A leucine in a loop between two helices sat at the middle of the binding site on the target, a carrier domain-containing protein from Chlorobiaceae. The binder was a nanobody (VHH). Every structure and outcome here reflected a predictive model's reading of the interface, and none came from an experiment.

Target sequence: MASLSKDEIREQLLRYLDETFPLFDPEAPDDTPMTEHGVDSLGTTNIVVHLEQRYLIRIDDSEITRANLGSVGALANFLDAKLNA

Starting nanobody: QVQLVESGGGLVQAGGSLRLSCVVSGSISSSDAMGWYRQAPGKQRELVAAIHGSGSTNYVDSVKGRFTISKDNAKKTVYLQMNSLKPEDTADYFCNLGNLLTDEPGVWGQGTQVTVSS

Computed backbone of the complex, before any changes:
Amino acid sequence: MASLSKDEIREQLLRYLDETFPLFDPEAPDDTPMTEHGVDSLGTTNIVVHLEQRYLIRIDDSEITRANLGSVGALANFLDAKLNA
Amino acid sequence: QVQLVESGGGLVQAGGSLRLSCVVSGSISSSDAMGWYRQAPGKQRELVAAIHGSGSTNYVDSVKGRFTISKDNAKKTVYLQMNSLKPEDTADYFCNLGNLLTDEPGVWGQGTQVTVSS
Repeated sequence: MASLSKDEIREQLLRYLDETFPLFDPEAPDDTPMTEHGVDSLGTTNIVVHLEQRYLIRIDDSEITRANLGSVGALANFLDAKLNA
Repeated sequence: QVQLVESGGGLVQAGGSLRLSCVVSGSISSSDAMGWYRQAPGKQRELVAAIHGSGSTNYVDSVKGRFTISKDNAKKTVYLQMNSLKPEDTADYFCNLGNLLTDEPGVWGQGTQVTVSS
């Protein structure tokens, strides 16, 4: 039984990113690098803290990677795995 | 109205074990997450362990291998089994229920004190 569907996760991520990052483009493809949305290292830290607090998960330093956090698609996959694996 | 009641705290020798319980009165959904947080004097409240509706679990590094979170859906109870306790585990332990589908803050219990003596 899934806690939250991947579609719901994606929708929540888009809302958070749009509200948090002024240059974020919610119409961009999901594989758009977060750096193209204007997200720097401080922005990445903001995302990690948000995910840990919002979703009651722990993100290890080793999991802070482009493969996991580098795009909307990557974030959605990563969060889905944390909540539903 | 949802309420959370923690129990199982107390005084224990280092190396000992305790099991905390958190009983939920009210409705629980599959989109709910339940977690144990702790707060030591002068410190911020920190997540210790969480369990999601899927059964997926997450732990802070300092308790991995020593603490186990579990739930009994029929009893609406979440447990924290704490083994190999250390003095640094001394804190107030709080249960939290949050709904991941909504963006609202979760419901908190009153807390239960755990004191680990050397």

Residues were numbered sequentially along each chain, without an antibody scheme. The loop leucine, target L56, lay against binder A33, L47 and A50. Nearby, L100 of CDR3 occupied a hydrophobic patch formed by target L4, Y55 and L83, while binder D103 formed a salt bridge with target R54. CDR2 reached both ends of the target chain through hydrogen bonds.

## Round 1: A50G, N58V, L101A, T102M

The combination of A50G and N58V in CDR2 with L101A and T102M in CDR3 was strongly disfavored by the calculation relative to the starting design. Originally, A50 and N58 rested on target L56 and I57, L101 lay against target L4 and E8, and the T102 backbone bonded to target R54. The variant could not be placed reliably. Glycine may have removed support for target L56, but no single substitution could be blamed.

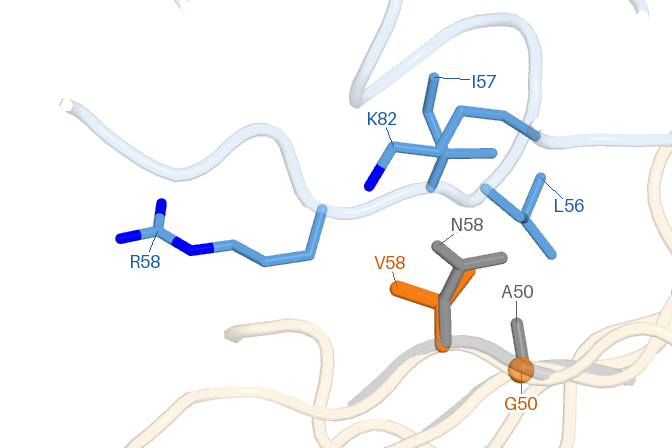
N58V and A50G laid onto the earlier pose, with old side chains in gray, new ones in orange, and target L56, I57, R58 and K82 in blue. Each close-up shows one of several predicted models, with close polar atoms joined by dashes; the text counts only contacts that most of the models share.

## Round 2: S54N

S54N in CDR2 was predicted to impair binding severely. The serine had hydrogen-bonded to the backbone of target L83 and leaned on target N84, while its own backbone bonded to target S3. No dependable complex emerged with asparagine. Its longer amide side chain probably fitted poorly so close to the target backbone.

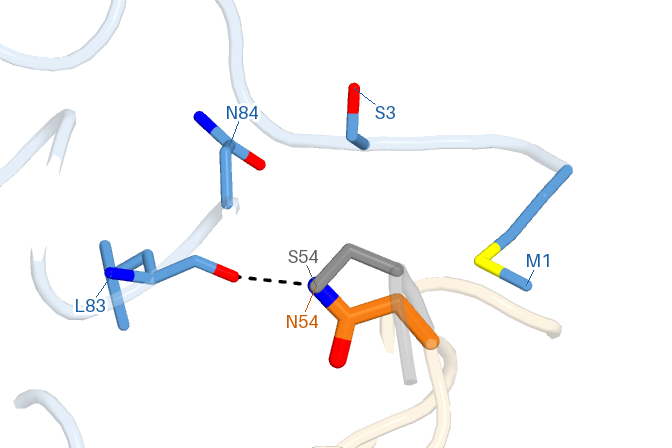
S54N beside target M1, S3, L83 and N84.

## Round 3: S31I, G53S, L100V, D103R

Spread across the three CDRs, S31I, G53S, L100V and D103R were together far inferior by the score. S31 had grazed target S3, to which the G53 backbone bonded, and the variant had no trustworthy pose for comparison. Valine may have been too short for the patch that L100 filled, and D103R put a positive charge where aspartate had paired with target R54. Neither effect was isolated.

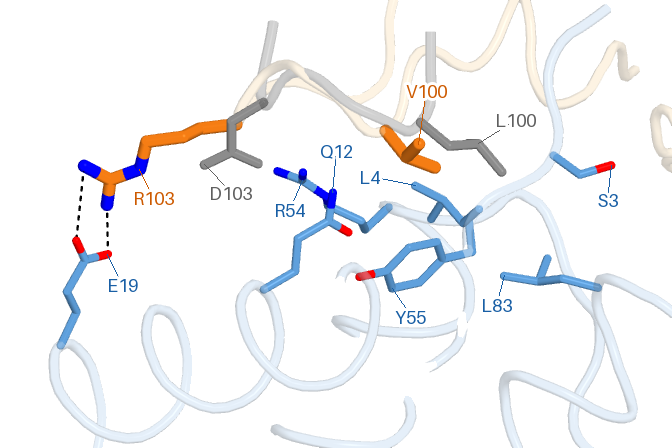
L100V and D103R with target L4, Q12, R54, Y55 and L83.

## Round 4: H52M, G53L, S56Y, L101W

H52M, G53L and S56Y in CDR2, joined by L101W in CDR3, were expected to reduce affinity greatly. H52 had hydrogen-bonded to the target backbone at Y55 and L56, and S56 had done so at target K82. The new binding mode was unresolved. Methionine lacks histidine's polar ring, and the other substitutions all added bulk, so lost bonds and crowding were both plausible causes.

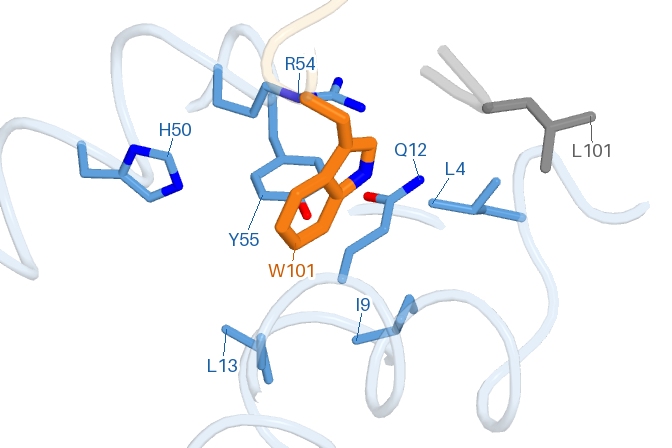
L101W laid onto the earlier pose, near target L4, I9, Q12, R54 and Y55.

## Round 5: A33N, L101K

Pairing A33N in CDR1 with L101K in CDR3 was predicted to be very harmful. A33 had touched target L56, and L101 had covered target L4 and E8. Both substitutions brought polar groups toward leucines, which may have outweighed any attraction between the lysine and target E8. Without a reliable pose, this remained an inference.

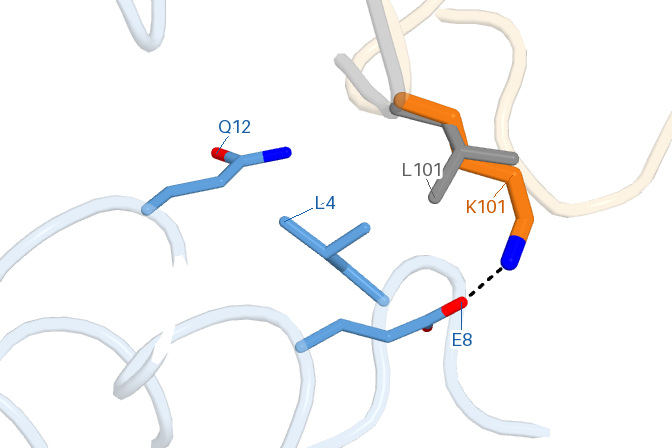
L101K next to target L4, E8 and Q12.

## Round 6: L101I

L101I in CDR3 was inferior by the score to the starting design. Isoleucine kept the contact with target L4 and the backbone bond to target Q12, but no longer reached target E8. In CDR2, G53 and S54 lost their backbone bonds to target S3, and S56 switched from target K82 to A85. Moving one side-chain branch thus had distant effects, though the contacts did not establish which, if any, carried the cost.

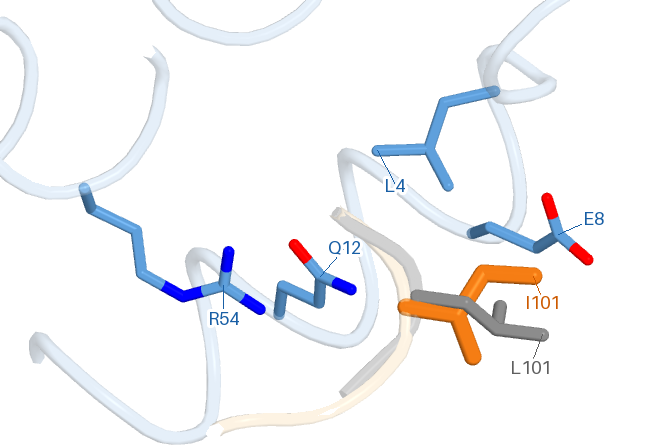
L101I among target L4, E8, Q12 and R54.

## Round 7: H52F, G53A, S54G, L101D

With H52F, G53A and S54G in CDR2 and L101D in CDR3, the nanobody was heavily disfavored by the calculation, and its placement became uncertain. Phenylalanine and glycine could not supply the side-chain hydrogen bonds that H52 and S54 had made to the target backbone. Aspartate also brought a negative charge toward target E8. Any of these could have contributed.

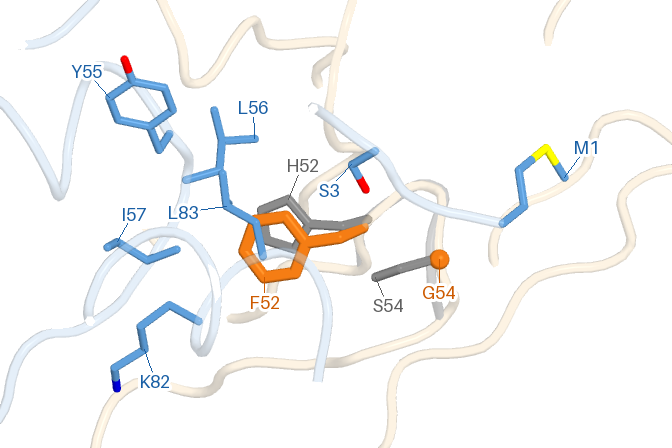
H52F and S54G laid onto the earlier pose, with target S3, Y55, L56 and L83.

## Round 8: A50P, S56T

The CDR2 pair A50P and S56T was predicted to impair binding sharply, leaving the starting sequence as the best design so far. A50 had met target L56, and S56 had bonded to the backbone of target K82, but no credible complex was obtained for the variant. Threonine retained a hydroxyl, so distortion of the strand by proline seemed the likelier cause, although the two were not separated.

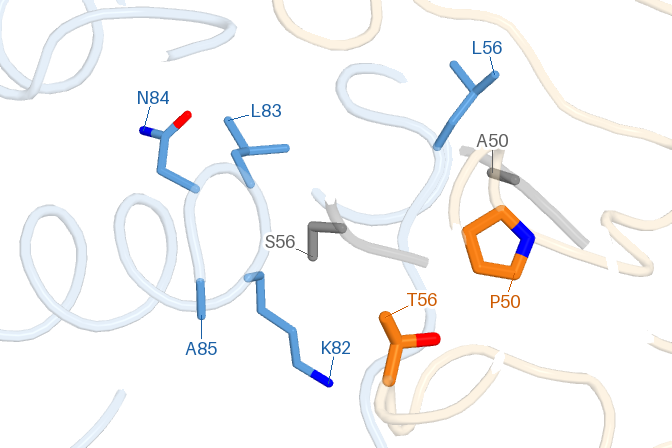
S56T and A50P laid onto the earlier pose, near target L56, K82, L83, N84 and A85.

## Round 9: G98K

G98K in CDR3 was expected to enhance affinity and was carried forward. Glycine had made no consistent contact, whereas lysine lay against target R54 and L56. Its positive charge came close to that of the arginine, which would ordinarily be unfavorable. The packing offered by its long aliphatic stem apparently outweighed that repulsion.

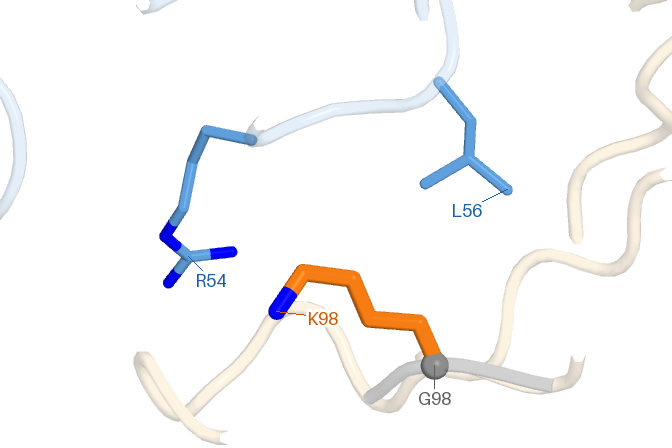
G98K with target R54 and L56.

## Round 10: S56Y

Added to the G98K design, S56Y in CDR2 was far inferior by the score. The serine's hydrogen bond to the backbone of target K82 disappeared, and tyrosine only brushed target I57 and K82. Binder N58 gained a bond to the backbone of target L56, but S30, H52 and G53 lost their respective interactions with target M1, L83 and S3. The large ring probably shifted the loop while offering little packing in return.

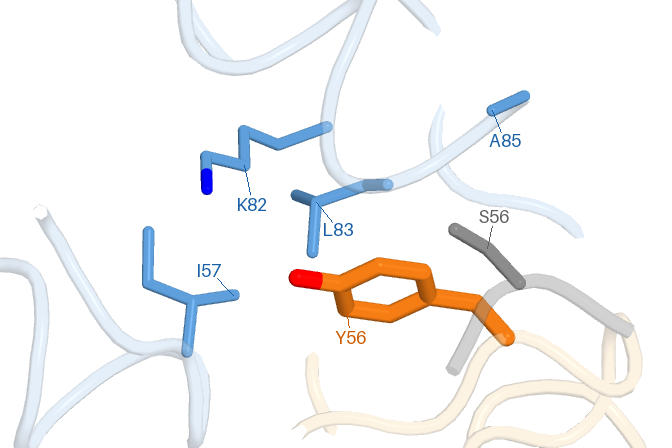
S56Y beside target I57, K82, L83 and A85.

## Round 11: S30I, N96Y

S30I in CDR1 and N96Y in CDR3 were jointly predicted to improve binding, and both entered the best design so far. Isoleucine sat against target M1, as serine had, but presented a more hydrophobic surface. Y96 made firm contact with target L56, which asparagine had scarcely reached. Binder D103 also gained a salt bridge with target R15. Fuller burial of the central leucine was a plausible explanation, although neither substitution was tested alone.

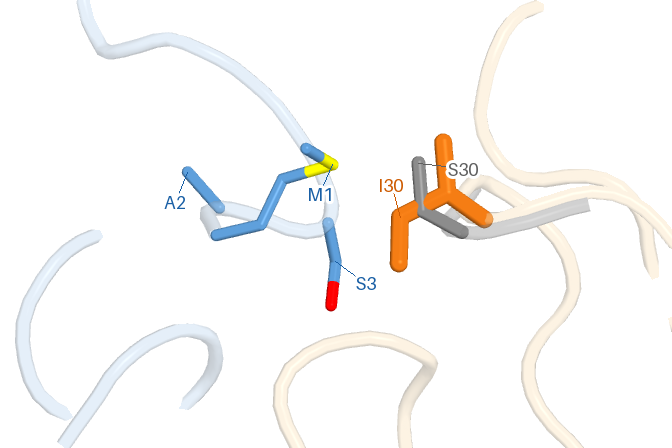
S30I near target M1, A2 and S3.

## Round 12: S31T, H52Y, G53P, L101A

S31T in CDR1, H52Y and G53P in CDR2, and L101A in CDR3 were favored by the calculation as a set, and all were kept. Histidine had bonded to the backbone of target Y55 and rested on target L83. Tyrosine preserved the L83 contact, bonded to the backbone of target L56 and also pressed against that leucine.

Elsewhere the interface loosened. T31, P53 and A101 made only glancing contact, so the bonds from positions 31 and 53 to target S3 were lost, as was the packing of position 101 against target L4 and E8. S54 also released target S3, L47 left target L56, and I30 moved from target M1 to A2. Better central packing, perhaps aided by a proline-stiffened loop, may have outweighed these losses.

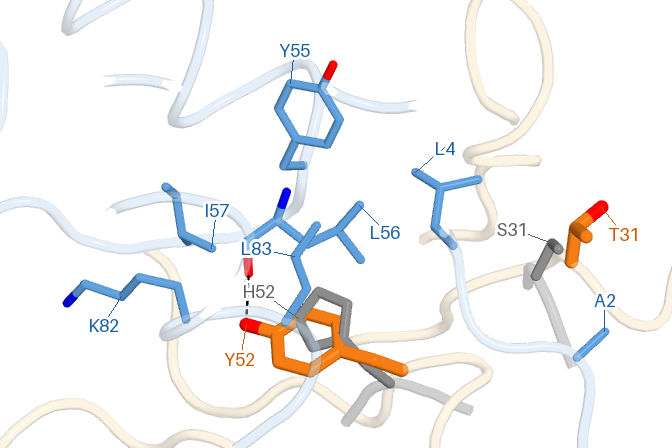
H52Y and S31T with target A2, Y55, L56 and L83.

## Round 13: Y52A, T102H

Y52A in CDR2 with T102H in CDR3 was expected to reduce affinity relative to the best design so far. Alanine still touched target L83 but gave up both interactions with target L56, and binder A33 lost that leucine too. Binder N58 gained packing against target I57 and a bond to the backbone of target R58. Because H102 preserved the backbone bond to target R54, the missing ring was the more probable cause.

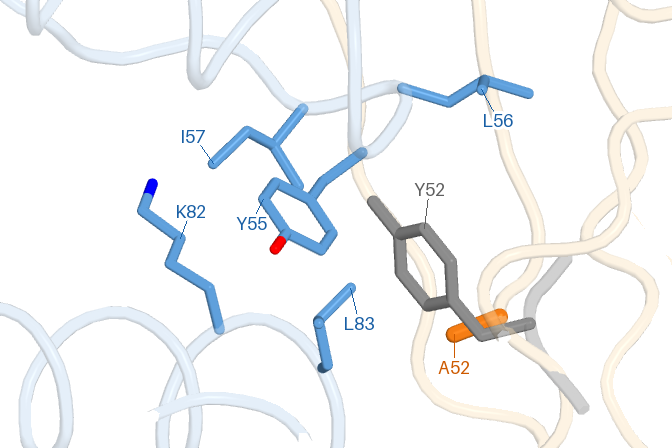
Y52A among target Y55, L56, I57, K82 and L83.

## Round 14: A33K

On its own, A33K in CDR1 was predicted to be highly harmful. Alanine had fitted directly against target L56, and the lysine variant found no well-defined position on the target. There was probably no room for a long, charged side chain here, a reading consistent with the earlier variant containing A33N.

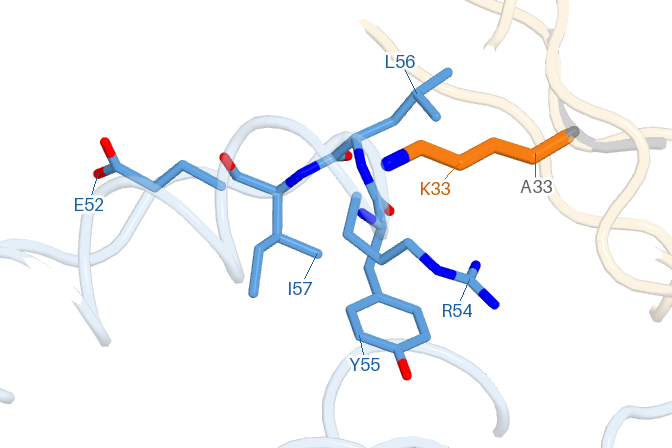
A33K laid onto the earlier pose, near target E52, R54, Y55, L56 and I57.

## Round 15: Y52D, S54Y, N99K, L100M

Y52D and S54Y in CDR2, combined with N99K and L100M in CDR3, were strongly disfavored by the calculation, with no reliable structure to inspect. Aspartate replaced a ring that had covered target L56 and L83, and tyrosine enlarged the serine bonded to the backbone of target L83. N99K added positive charge near target R54, while L100M altered the residue filling the hydrophobic patch. Their individual costs could not be distinguished.

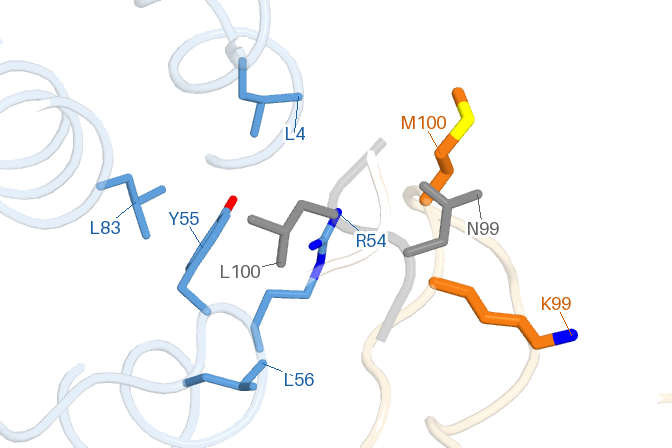
L100M and N99K laid onto the earlier pose, with target L4, R54, Y55, L56 and L83.

## Round 16: Y52L, L100F

Y52L in CDR2 and L100F in CDR3 were predicted to impair binding. F100 reproduced the leucine's packing against target L4, Y55 and L83 and its backbone bonds to target Q12 and R54. L52 kept target L83 but neither covered nor bonded to target L56. Binder A33 also lost that residue, although L47 regained it and N58 bonded to its backbone. As in round 13, the pattern suggested that removing the tyrosine was costly.

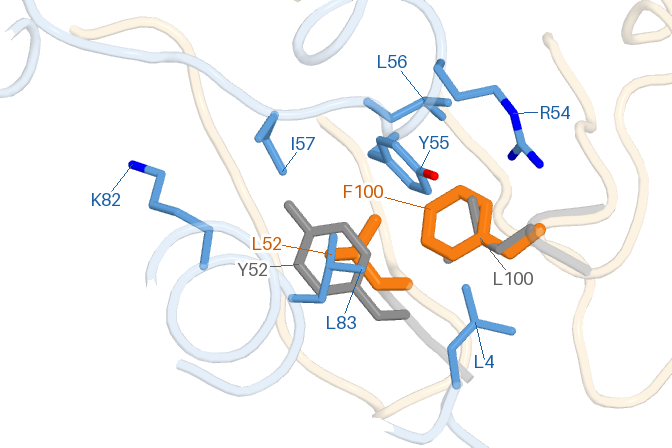
L100F and Y52L beside target L4, R54, Y55, L56 and L83.

## The resulting design

The best design overall came from round 12 and carried S30I, S31T, H52Y, G53P, N96Y, G98K and L101A. It was far superior by the score to the starting nanobody, and its interface was predicted with confidence.

Final nanobody: QVQLVESGGGLVQAGGSLRLSCVVSGSISITDAMGWYRQAPGKQRELVAAIYPSGSTNYVDSVKGRFTISKDNAKKTVYLQMNSLKPEDTADYFCYLKNLATDEPGVWGQGTQVTVSS

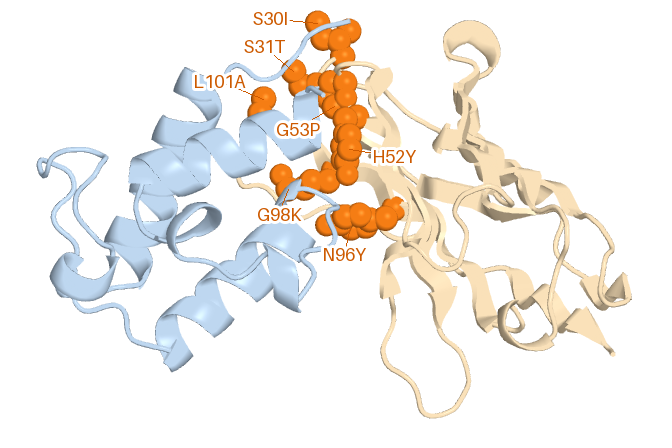
The whole final complex, with the target in pale blue, the binder in pale orange and the side chains that differ from the start as orange spheres.

The predictions favored a binder that enclosed target L56, using small side chains at A33 and A50, aromatic rings at Y52 and Y96, and the aliphatic stem of K98. Every accepted round added packing against this leucine. Tyrosine appeared to suit position 52 because it spanned target L56 and L83 while bonding to the target backbone. The favored design also kept hydrophobic L100 against target L4, Y55 and L83, a small hydroxyl at S54, and acidic D103 paired with target R15 and R54. Contacts with target S3 and E8 proved dispensable in at least one combination.

The clearest changes to avoid were larger side chains at binder positions 33, 54 and 56, each strongly disfavored as a single substitution, with a smaller penalty for isoleucine at 101. Replacing A50, Y52 or L100, or reversing the charge of D103, was also disfavored, although that evidence came only from combined substitutions.